Scientist: The target is a stage 0 sporulation protein A homolog from Lachnospiraceae: MLRIGICDDIREEVEKQEKQVRQITYQIGIRADIRKCYSGMDLLMEIELSGQFDIILLDIELGGMNGIETARQIRESDVNCNIIFITSFEQYSKEAISVHPFAFVDKPITYAQMEKLISDVYEKLQIDDKFAFKSNKTYYNISLNKIMYFISEKTITNVYFIDKICTFYGKMNDVEINLRKKQVDFWRIHHSFWLIRGI

The starting binder is a nanobody, numbered sequentially along its chain: QVQLVESGGGLVQAGGSLRLSCTASGRTSSVSGMAWFRQAPGKEREFLATVLFVKGTIYYMDSVKGRFTISRDKGKNTVYLQMDSLKPEDTAVYYCTAATYGENSRLYWGQGTQVTVSS

Modelled complex:
Amino acid sequence: MLRIGICDDIREEVEKQEKQVRQITYQIGIRADIRKCYSGMDLLMEIELSGQFDIILLDIELGGMNGIETARQIRESDVNCNIIFITSFEQYSKEAISVHPFAFVDKPITYAQMEKLISDVYEKLQIDDKFAFKSNKTYYNISLNKIMYFISEKTITNVYFIDKICTFYGKMNDVEINLRKKQVDFWRIHHSFWLIRGI
Amino acid sequence: QVQLVESGGGLVQAGGSLRLSCTASGRTSSVSGMAWFRQAPGKEREFLATVLFVKGTIYYMDSVKGRFTISRDKGKNTVYLQMDSLKPEDTAVYYCTAATYGENSRLYWGQGTQVTVSS
């Protein structure tokens, strides 16, 4: 589930961007939760009520708290969300760097530009969705997308990939707790501590 | 509609303190937060502090953090800005805002109250 906030004080712009994002995420096959916000305070309230976003599409010239100040407040508690500024004014690009945005884009944003940005952020997020383990003195940090299932025999866990098996020292309960923090579809389906990726 | 009235502005010596208040009236049931802004002569309006009403979360601009305190009178639609260690640079018109949330989200602005800090 990709959580996306759209924040602009111009309602027609919010609706346009929402339609673009819905079409893009549908065509790529990504489930998305899209939240529409119309001021910096509105965006901060939405984060408080519904949690942090993976992507924020943010205008700078908002009524009241501007988009850079809004992003600064978000960064006080979230260094990881991908902020994309979409604005009519290039003069803010230097100031915007201080909040470490993913991108800075001039209005109007085209469908092709939006598609590339959403795809690039999604690819970045999949790289961060990894499972770390040590096997035979080698450290691994493997994408969860390449792991088929885990099988545990007491204190030893086998990781099954499409093309190989790796073994590490660990309990299935600890693996399950770690995977649940990442909100991925893995299940324990047998008393012998098997996990099967739910697809 | 939401109406906002600021009060408590005036003249104060550098290093002094001042307390602003802002009361919201009208259709206030959808107000989810209130904030303070200021505008000095020849400058753009700038954000100072906000309080969000659901969890009481408070945000400050870095330049006023530690000197200014925003607070809310529970049970009334009134917010305060306690300003301590005032500097001549704090001289401005101070504005209160109220934000409504949801599909009809918008910002309402007060008329402003003058704060003058003499050196």
């Amino acid at each position: 589930m990709l959580r996306i906030g759209i924040c602009d004080d111009i309602r027609e712009e919010v609706e346009k961007q929402e339609k673009q994002v819905r079409q893009i995420t549908y065509q790529i096959g990504i489930r998305a939760d899209i939240r529409k916000c119309y001021s910096g305070m509105d965006l901060l309230m939405e984060i408080e009520l519904s949690g942090q976003f993976d992507i924020i599409l943010l205008d700078i010239e908002l009524g009241g708290m501007n988009g850079i100040e809004t992003a600064r407040q978000i960064r006080e508690s979230d260094v990881n969300c991908n902020i994309i500024f979409i604005t009519s004014f290039e003069q803010y690009s230097k100031e915007a760097i201080s909040v470490h945005p993913f991108a800075f884009v001039d209005k109007p944003i085209t469908y092709a530009q939006m598609e590339k940005l959403i795809s690039d952020v999604y690819e970045k997020l999949q790289i961060d969705d990894k499972f770390a383990f040590k096997s035979n003195k080698t450290y691994y940090n493997i994408s969860l997308n390449k792991i088929m299932y885990f099988i545990s025999e007491k204190t030893i866990t086998n990781v099954y990939f499409i093309d190989k098996i790796c073994t590490f020292y660990g309990k299935m309960n600890d693996v399950e707790i770690n995977l649940r923090k990442k909100q991925v579809d893995f299940w324990r389906i047998h008393h012998s501590f098997w996990l099967i990726r739910g697809i | 509609q939401v109406q906002l009235v600021e009060s408590g502005g005036g003249l104060v010596q550098a290093g002094g303190s001042l307390r602003l208040s802002c009361t919201a009236s009208g259709r206030t049931s959808s107000v989810s937060g209130m904030a303070w802004f200021r505008q000095a002569p020849g400058k753009e309006r700038e954000f100072l502090a906000t309080v969000l009403f659901v969890k009481g979360t408070i945000y400050y601009m870095d330049s006023v953090k530690g000197r200014f305190t925003i607070s809310r009178d529970k049970g009334k639609n009134t917010v305060y800005l306690q300003m301590d260690s005032l500097k001549p640079e704090d001289t401005a018109v101070y504005y209160c805002t109220a934000a409504t949330y949801g599909e009809n989200s918008r910002l309402y602005w007060g008329q402003g109250t003058q704060v003058t800090v003499s050196s």

Which site are we considering?

Colleague: A mostly helical surface, where the target's M41, L44, M45 and L49 lie among acidic D42, E46 and E48, with R11 and Y38 nearby. Every structure and binding effect here is predicted, not measured. The starting nanobody, our first reference, has no reliable placement on the target, so its contacts are unknown.

Scientist: Take S105Q, in CDR3. Is that mutant a stronger or weaker candidate?

Colleague: Weaker, the predictions suggest. The longer polar side chain leaves the binding mode unresolved.

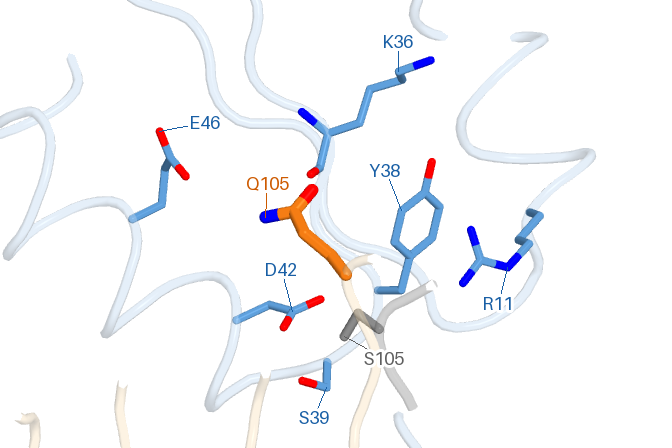
S105Q near target R11, Y38 and D42, with the old side chain gray, the new one orange and target residues blue. Here and below, any dashes link polar atoms that lie close in one sampled model; the discussion ignores those that don't recur across predictions.

Scientist: S32I makes a small polar CDR1 residue hydrophobic. Tighter, looser or the same?

Colleague: Predicted looser, with no dependable contacts to say why.

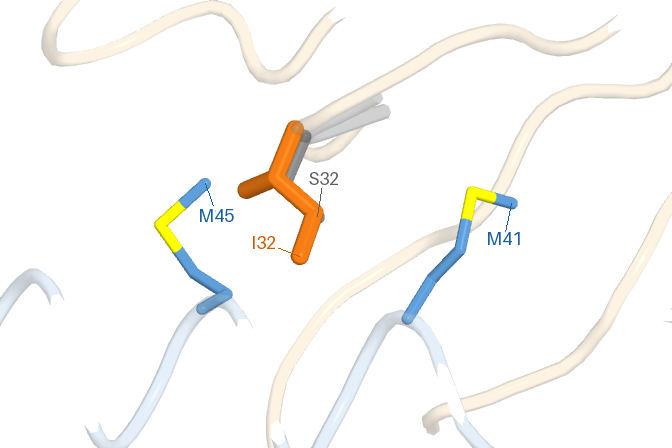
S32I with target M41 and M45.

Scientist: Does L52D, swapping a CDR2 leucine for an acid, improve on the reference?

Colleague: No, it's a predicted step backward, and the placement stays uncertain.

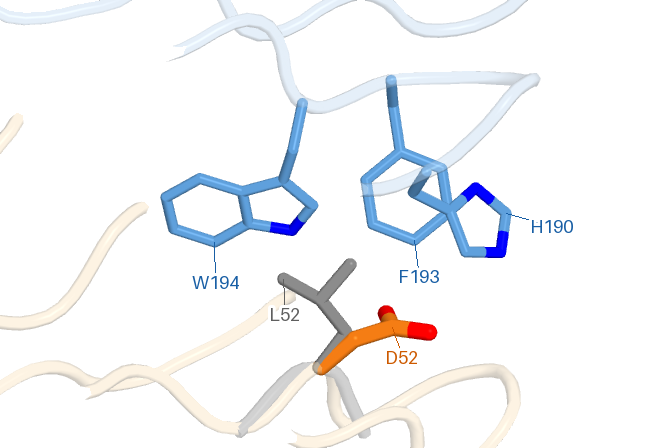
L52D with target H190, F193 and W194, the old binder overlaid on the new pose.

Scientist: S105R gives CDR3 a positive charge. Does it lose affinity?

Colleague: Yes, in the prediction. Arginine might complement an acidic surface, but no convincing pose emerges.

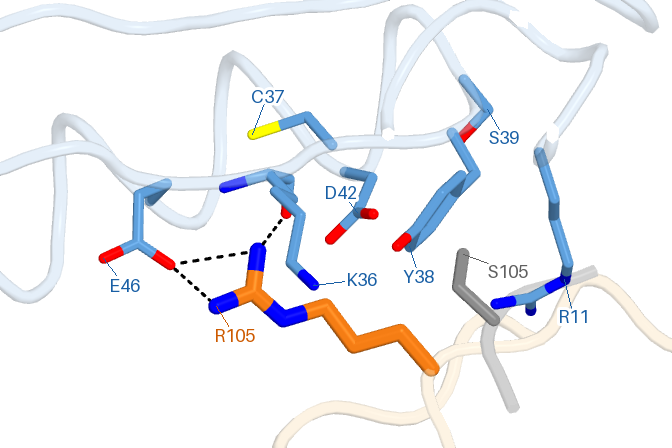
S105R with target R11, Y38, D42 and E46.

Scientist: K55H replaces a CDR2 lysine with a mostly neutral ring. Stronger or weaker?

Colleague: Weaker, as modelled. Losing positive charge could matter, though the pose is too doubtful to tell.

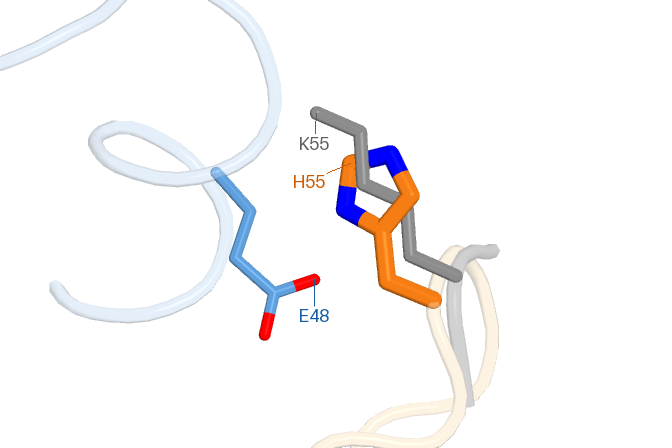
K55H with target E48.

Scientist: Your verdict on A35L, which enlarges a CDR1 alanine?

Colleague: Looser binding is expected, and this mutant doesn't settle either.

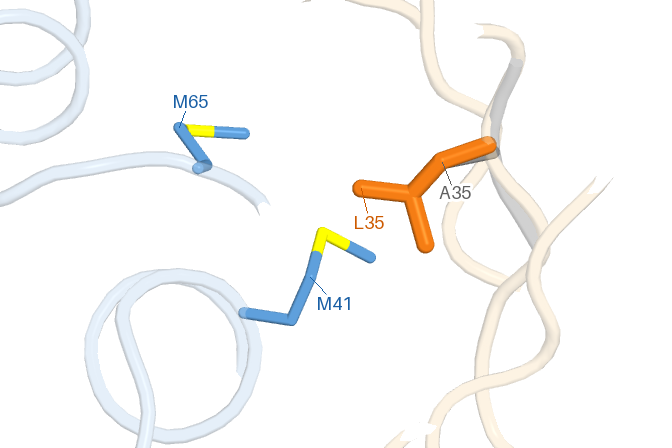
A35L with target M41 and M65.

Scientist: Is S105V, trading the CDR3 hydroxyl for a branched hydrocarbon, an improvement?

Colleague: No, it's computed to be a setback, again without a trustworthy pose. The starting sequence remains the reference.

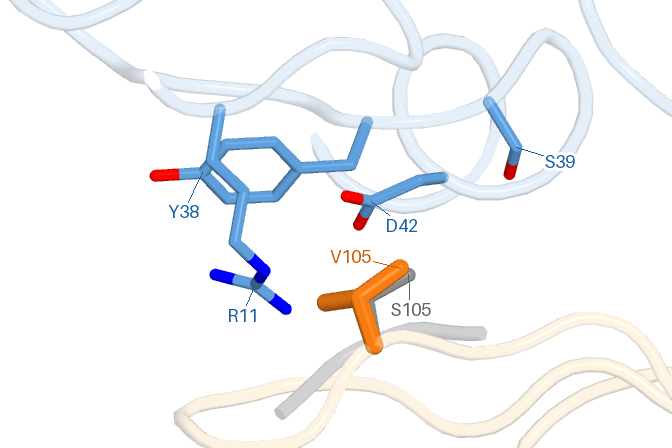
S105V with target R11, Y38, S39 and D42.

Scientist: V54N turns a CDR2 valine into a polar amide. Is affinity lost?

Colleague: No, predicted affinity rises sharply, and the nanobody now has a well-defined pose. N54 rests against the target's M45 and L49 and hydrogen bonds to its E48. An amide probably suits this border between hydrophobic and acidic residues, since it offers a hydrogen bond that valine's side chain cannot. This mutant becomes the reference.

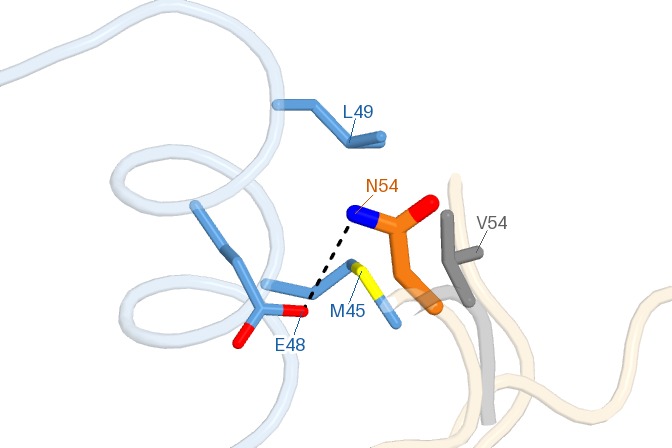
V54N with target M45, E48 and L49.

Scientist: In that pose, binder S105 lies against target Y38 and hydrogen bonds to D42, while its backbone bonds to R11. Is S105D stronger or weaker?

Colleague: Much weaker, by prediction, and the pose becomes unreliable. Aspartate would put a negative charge beside the target's D42, probably replacing a hydrogen bond with repulsion.

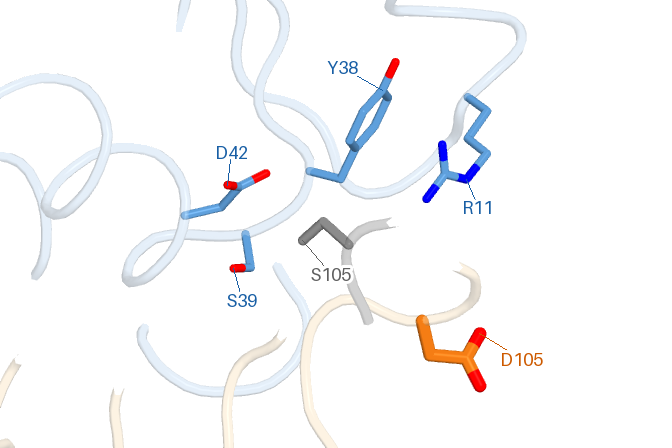
S105D overlaid on the earlier design's pose, with target R11, Y38 and D42.

Scientist: Y101 in CDR3 contacts the target's M45, E46 and L49, and hydrogen bonds to E46. Tighter or looser with Y101H?

Colleague: Predicted tighter. Histidine keeps those interactions and adds a hydrogen bond to target D42, although binder Y60 loses its backbone bond to target Q73. The compact ring, with nitrogens able to donate hydrogen bonds, seems well placed between the acids. V54N/Y101H is now the reference.

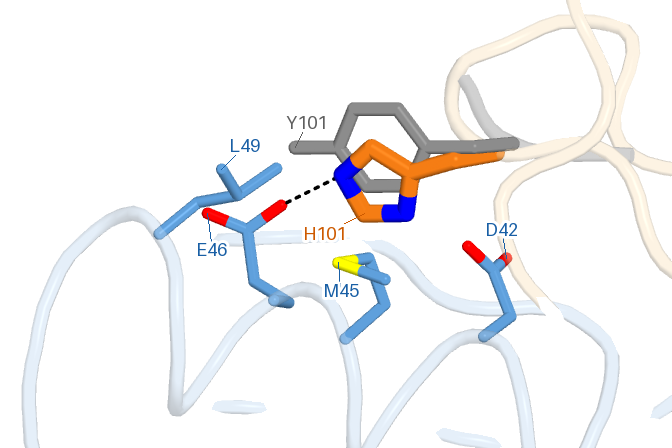
Y101H with target D42, M45, E46 and L49.

Scientist: Binder L52 nestles against target L44, M45 and E48. Is L52Q an improvement?

Colleague: No, it's a large predicted step backward, leaving no credible pose. That largely hydrophobic patch probably needs a nonpolar partner, which would also fit the earlier L52D result.

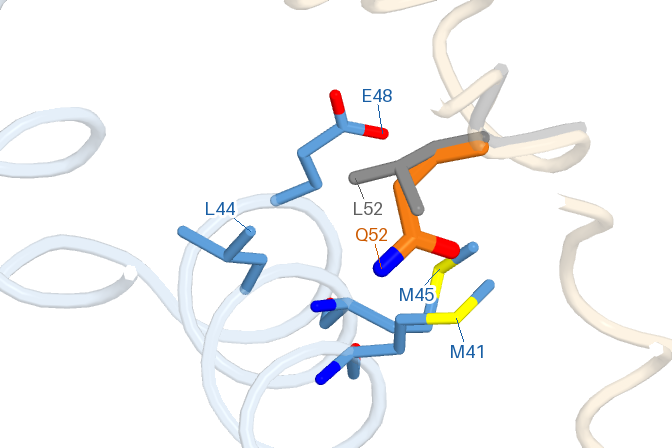
L52Q overlaid on the earlier design's pose, with target L44, M45 and E48.

Scientist: Back to binder S105, with its links to target R11, Y38 and D42. Does S105T lose affinity?

Colleague: Yes, a great deal in the model. Yet threonine keeps all those interactions and also presses against D42, so the contacts don't explain the drop. The loop may tolerate the extra methyl group poorly.

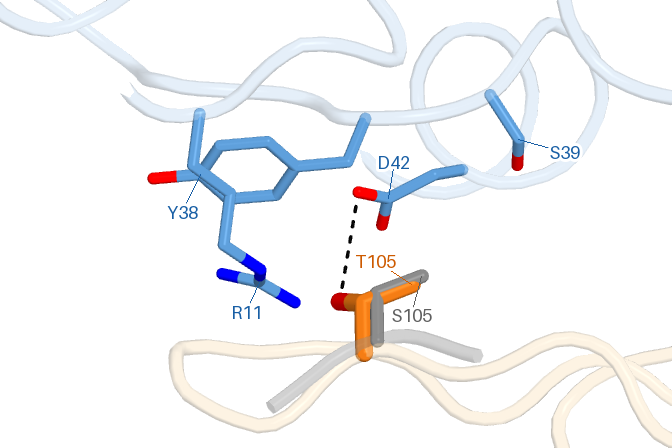
S105T with target R11, Y38 and D42.

Scientist: And S105E, replacing that same D42-bonded serine with a longer acid? Stronger or weaker?

Colleague: Far weaker, the model suggests, with no clear placement. Charge repulsion is plausible, but neutral replacements also fare badly, so serine's small size may matter too.

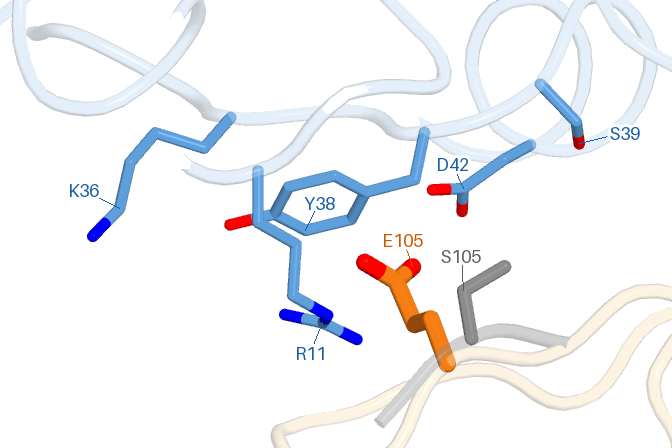
S105E with target R11, Y38 and D42.

Scientist: Binder H101 hydrogen bonds to target D42 and E46 and leans on M45 and L49. Your verdict on H101K?

Colleague: Much looser, as computed, and the pose is no longer dependable. Positive charge alone evidently isn't enough beside these acids. Histidine and tyrosine both have rings, whose packing a flexible lysine may not reproduce.

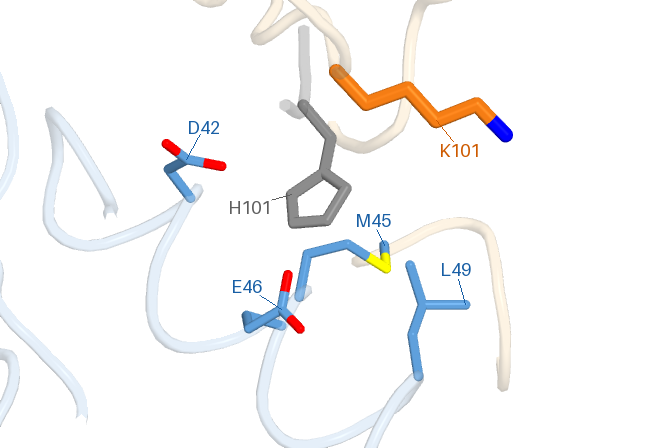
H101K overlaid on the earlier design's pose, with target D42, M45, E46 and L49.

Scientist: G102 in CDR3 only grazes target Y38 and D42. Does G102Y improve things?

Colleague: No, predicted binding declines. Tyrosine brushes those residues and the target's E46 and L49 without making substantial contact. Elsewhere, binder D62 comes close to target E76, a like charge, though that needn't be the cause.

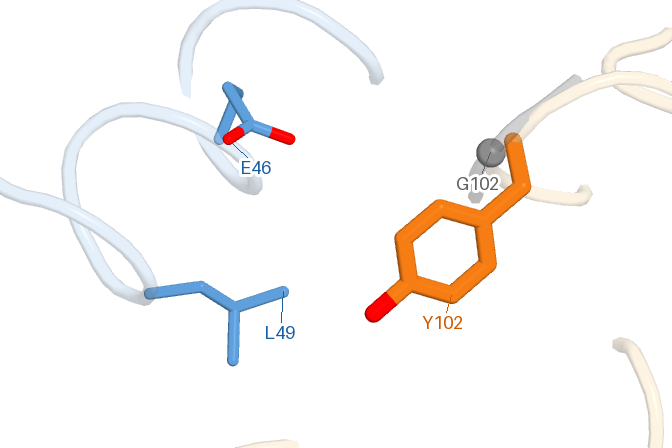
G102Y with target E46 and L49.

Scientist: Does G102L, at that same lightly touching glycine, lose affinity?

Colleague: Yes, the predicted loss is large. Leucine still only skims target Y38 and D42, while neighbouring binder H101 gains packing against D42 and loses it against L49. Both substitutions suggest that glycine allows a useful loop shape, though the contacts don't show why leucine costs more.

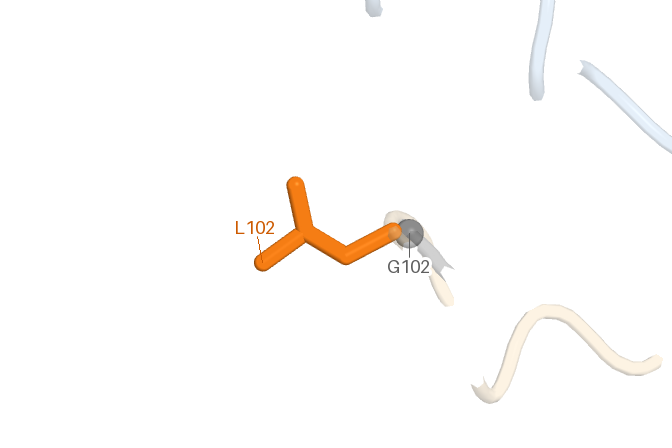
G102L, with no target residue close enough to be drawn.

Scientist: A99 in CDR3 sits against target M41. Is A99M stronger or weaker?

Colleague: Much stronger, according to the prediction. Methionine keeps the M41 contact and reaches target D42, probably filling space that alanine leaves empty. Binder Y60 regains its backbone bond to target Q73. The gain comes despite binder D62 approaching target E76, and despite binder S32 and L52 losing contact with target M45 and E48, respectively. This mutant becomes the reference.

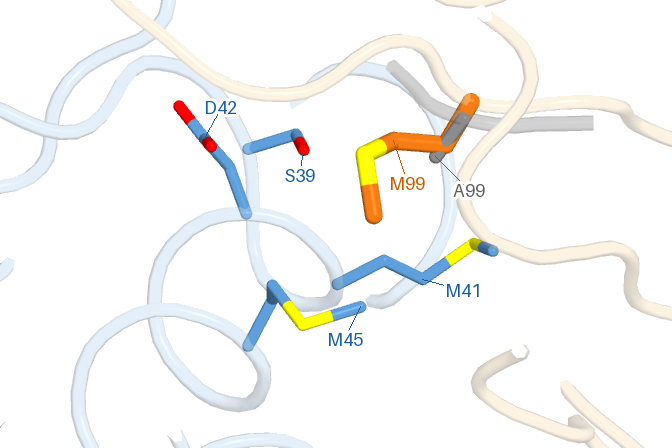
A99M with target S39, M41, D42 and M45.

Scientist: Binder S105 still touches target Y38 and bonds to R11 and D42. Tighter or looser with S105P?

Colleague: Far looser, as predicted. Proline contacts Y38 and D42 but loses the hydrogen bonds, probably because it has no hydroxyl and constrains the backbone. Binder N104 gains a bond to target R11, but binder E103 loses its backbone bond there, and H101 pulls away from target L49.

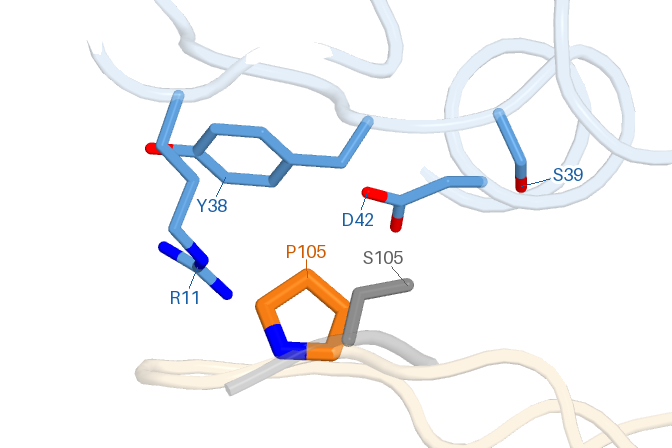
S105P with target R11, Y38 and D42.

Scientist: Which design comes out best overall?

Colleague: V54N/A99M/Y101H, with a confidently modelled interface and far better predicted binding than the start: QVQLVESGGGLVQAGGSLRLSCTASGRTSSVSGMAWFRQAPGKEREFLATVLFNKGTIYYMDSVKGRFTISRDKGKNTVYLQMDSLKPEDTAVYYCTAMTHGENSRLYWGQGTQVTVSS

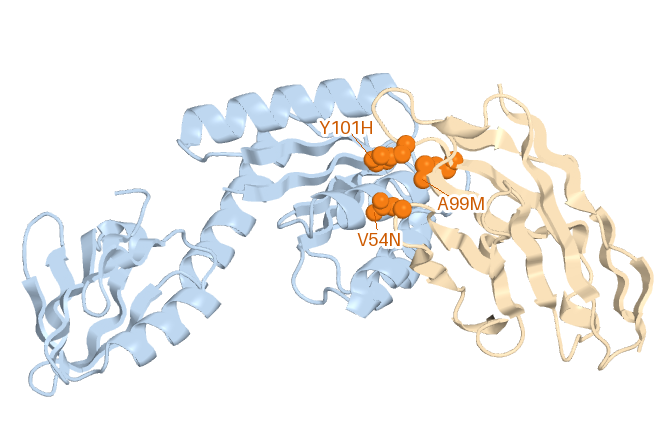
The final complex, with the target pale blue, the binder pale orange and the side chains that differ from the start as orange spheres.

Scientist: So what does this target want from a binder?

Colleague: The predictions favor covering its hydrophobic patch while offering hydrogen bonds to the surrounding acids. In CDR2, that means nonpolar L52 against target L44 and M45, and a small amide at 54 beside M45 and L49. In the final model, the hydrogen bond to target E48 comes from binder T57 rather than N54.

In CDR3, they favor a long, flexible hydrophobic side chain at 99 against target M41, histidine at 101 bridging D42 and E46, glycine at 102, and serine at 105, bonding to D42 through its side chain and R11 through its backbone.

The framework contributes too, although no edits probe it. Binder F37 and F47 cover target M65, binder Y60 bonds to Q73, and binder K65 forms a salt bridge with E76.

The predictions argue against polar or acidic residues at 52, lysine at 101, bulk at 102, and replacing serine at 105, even with threonine.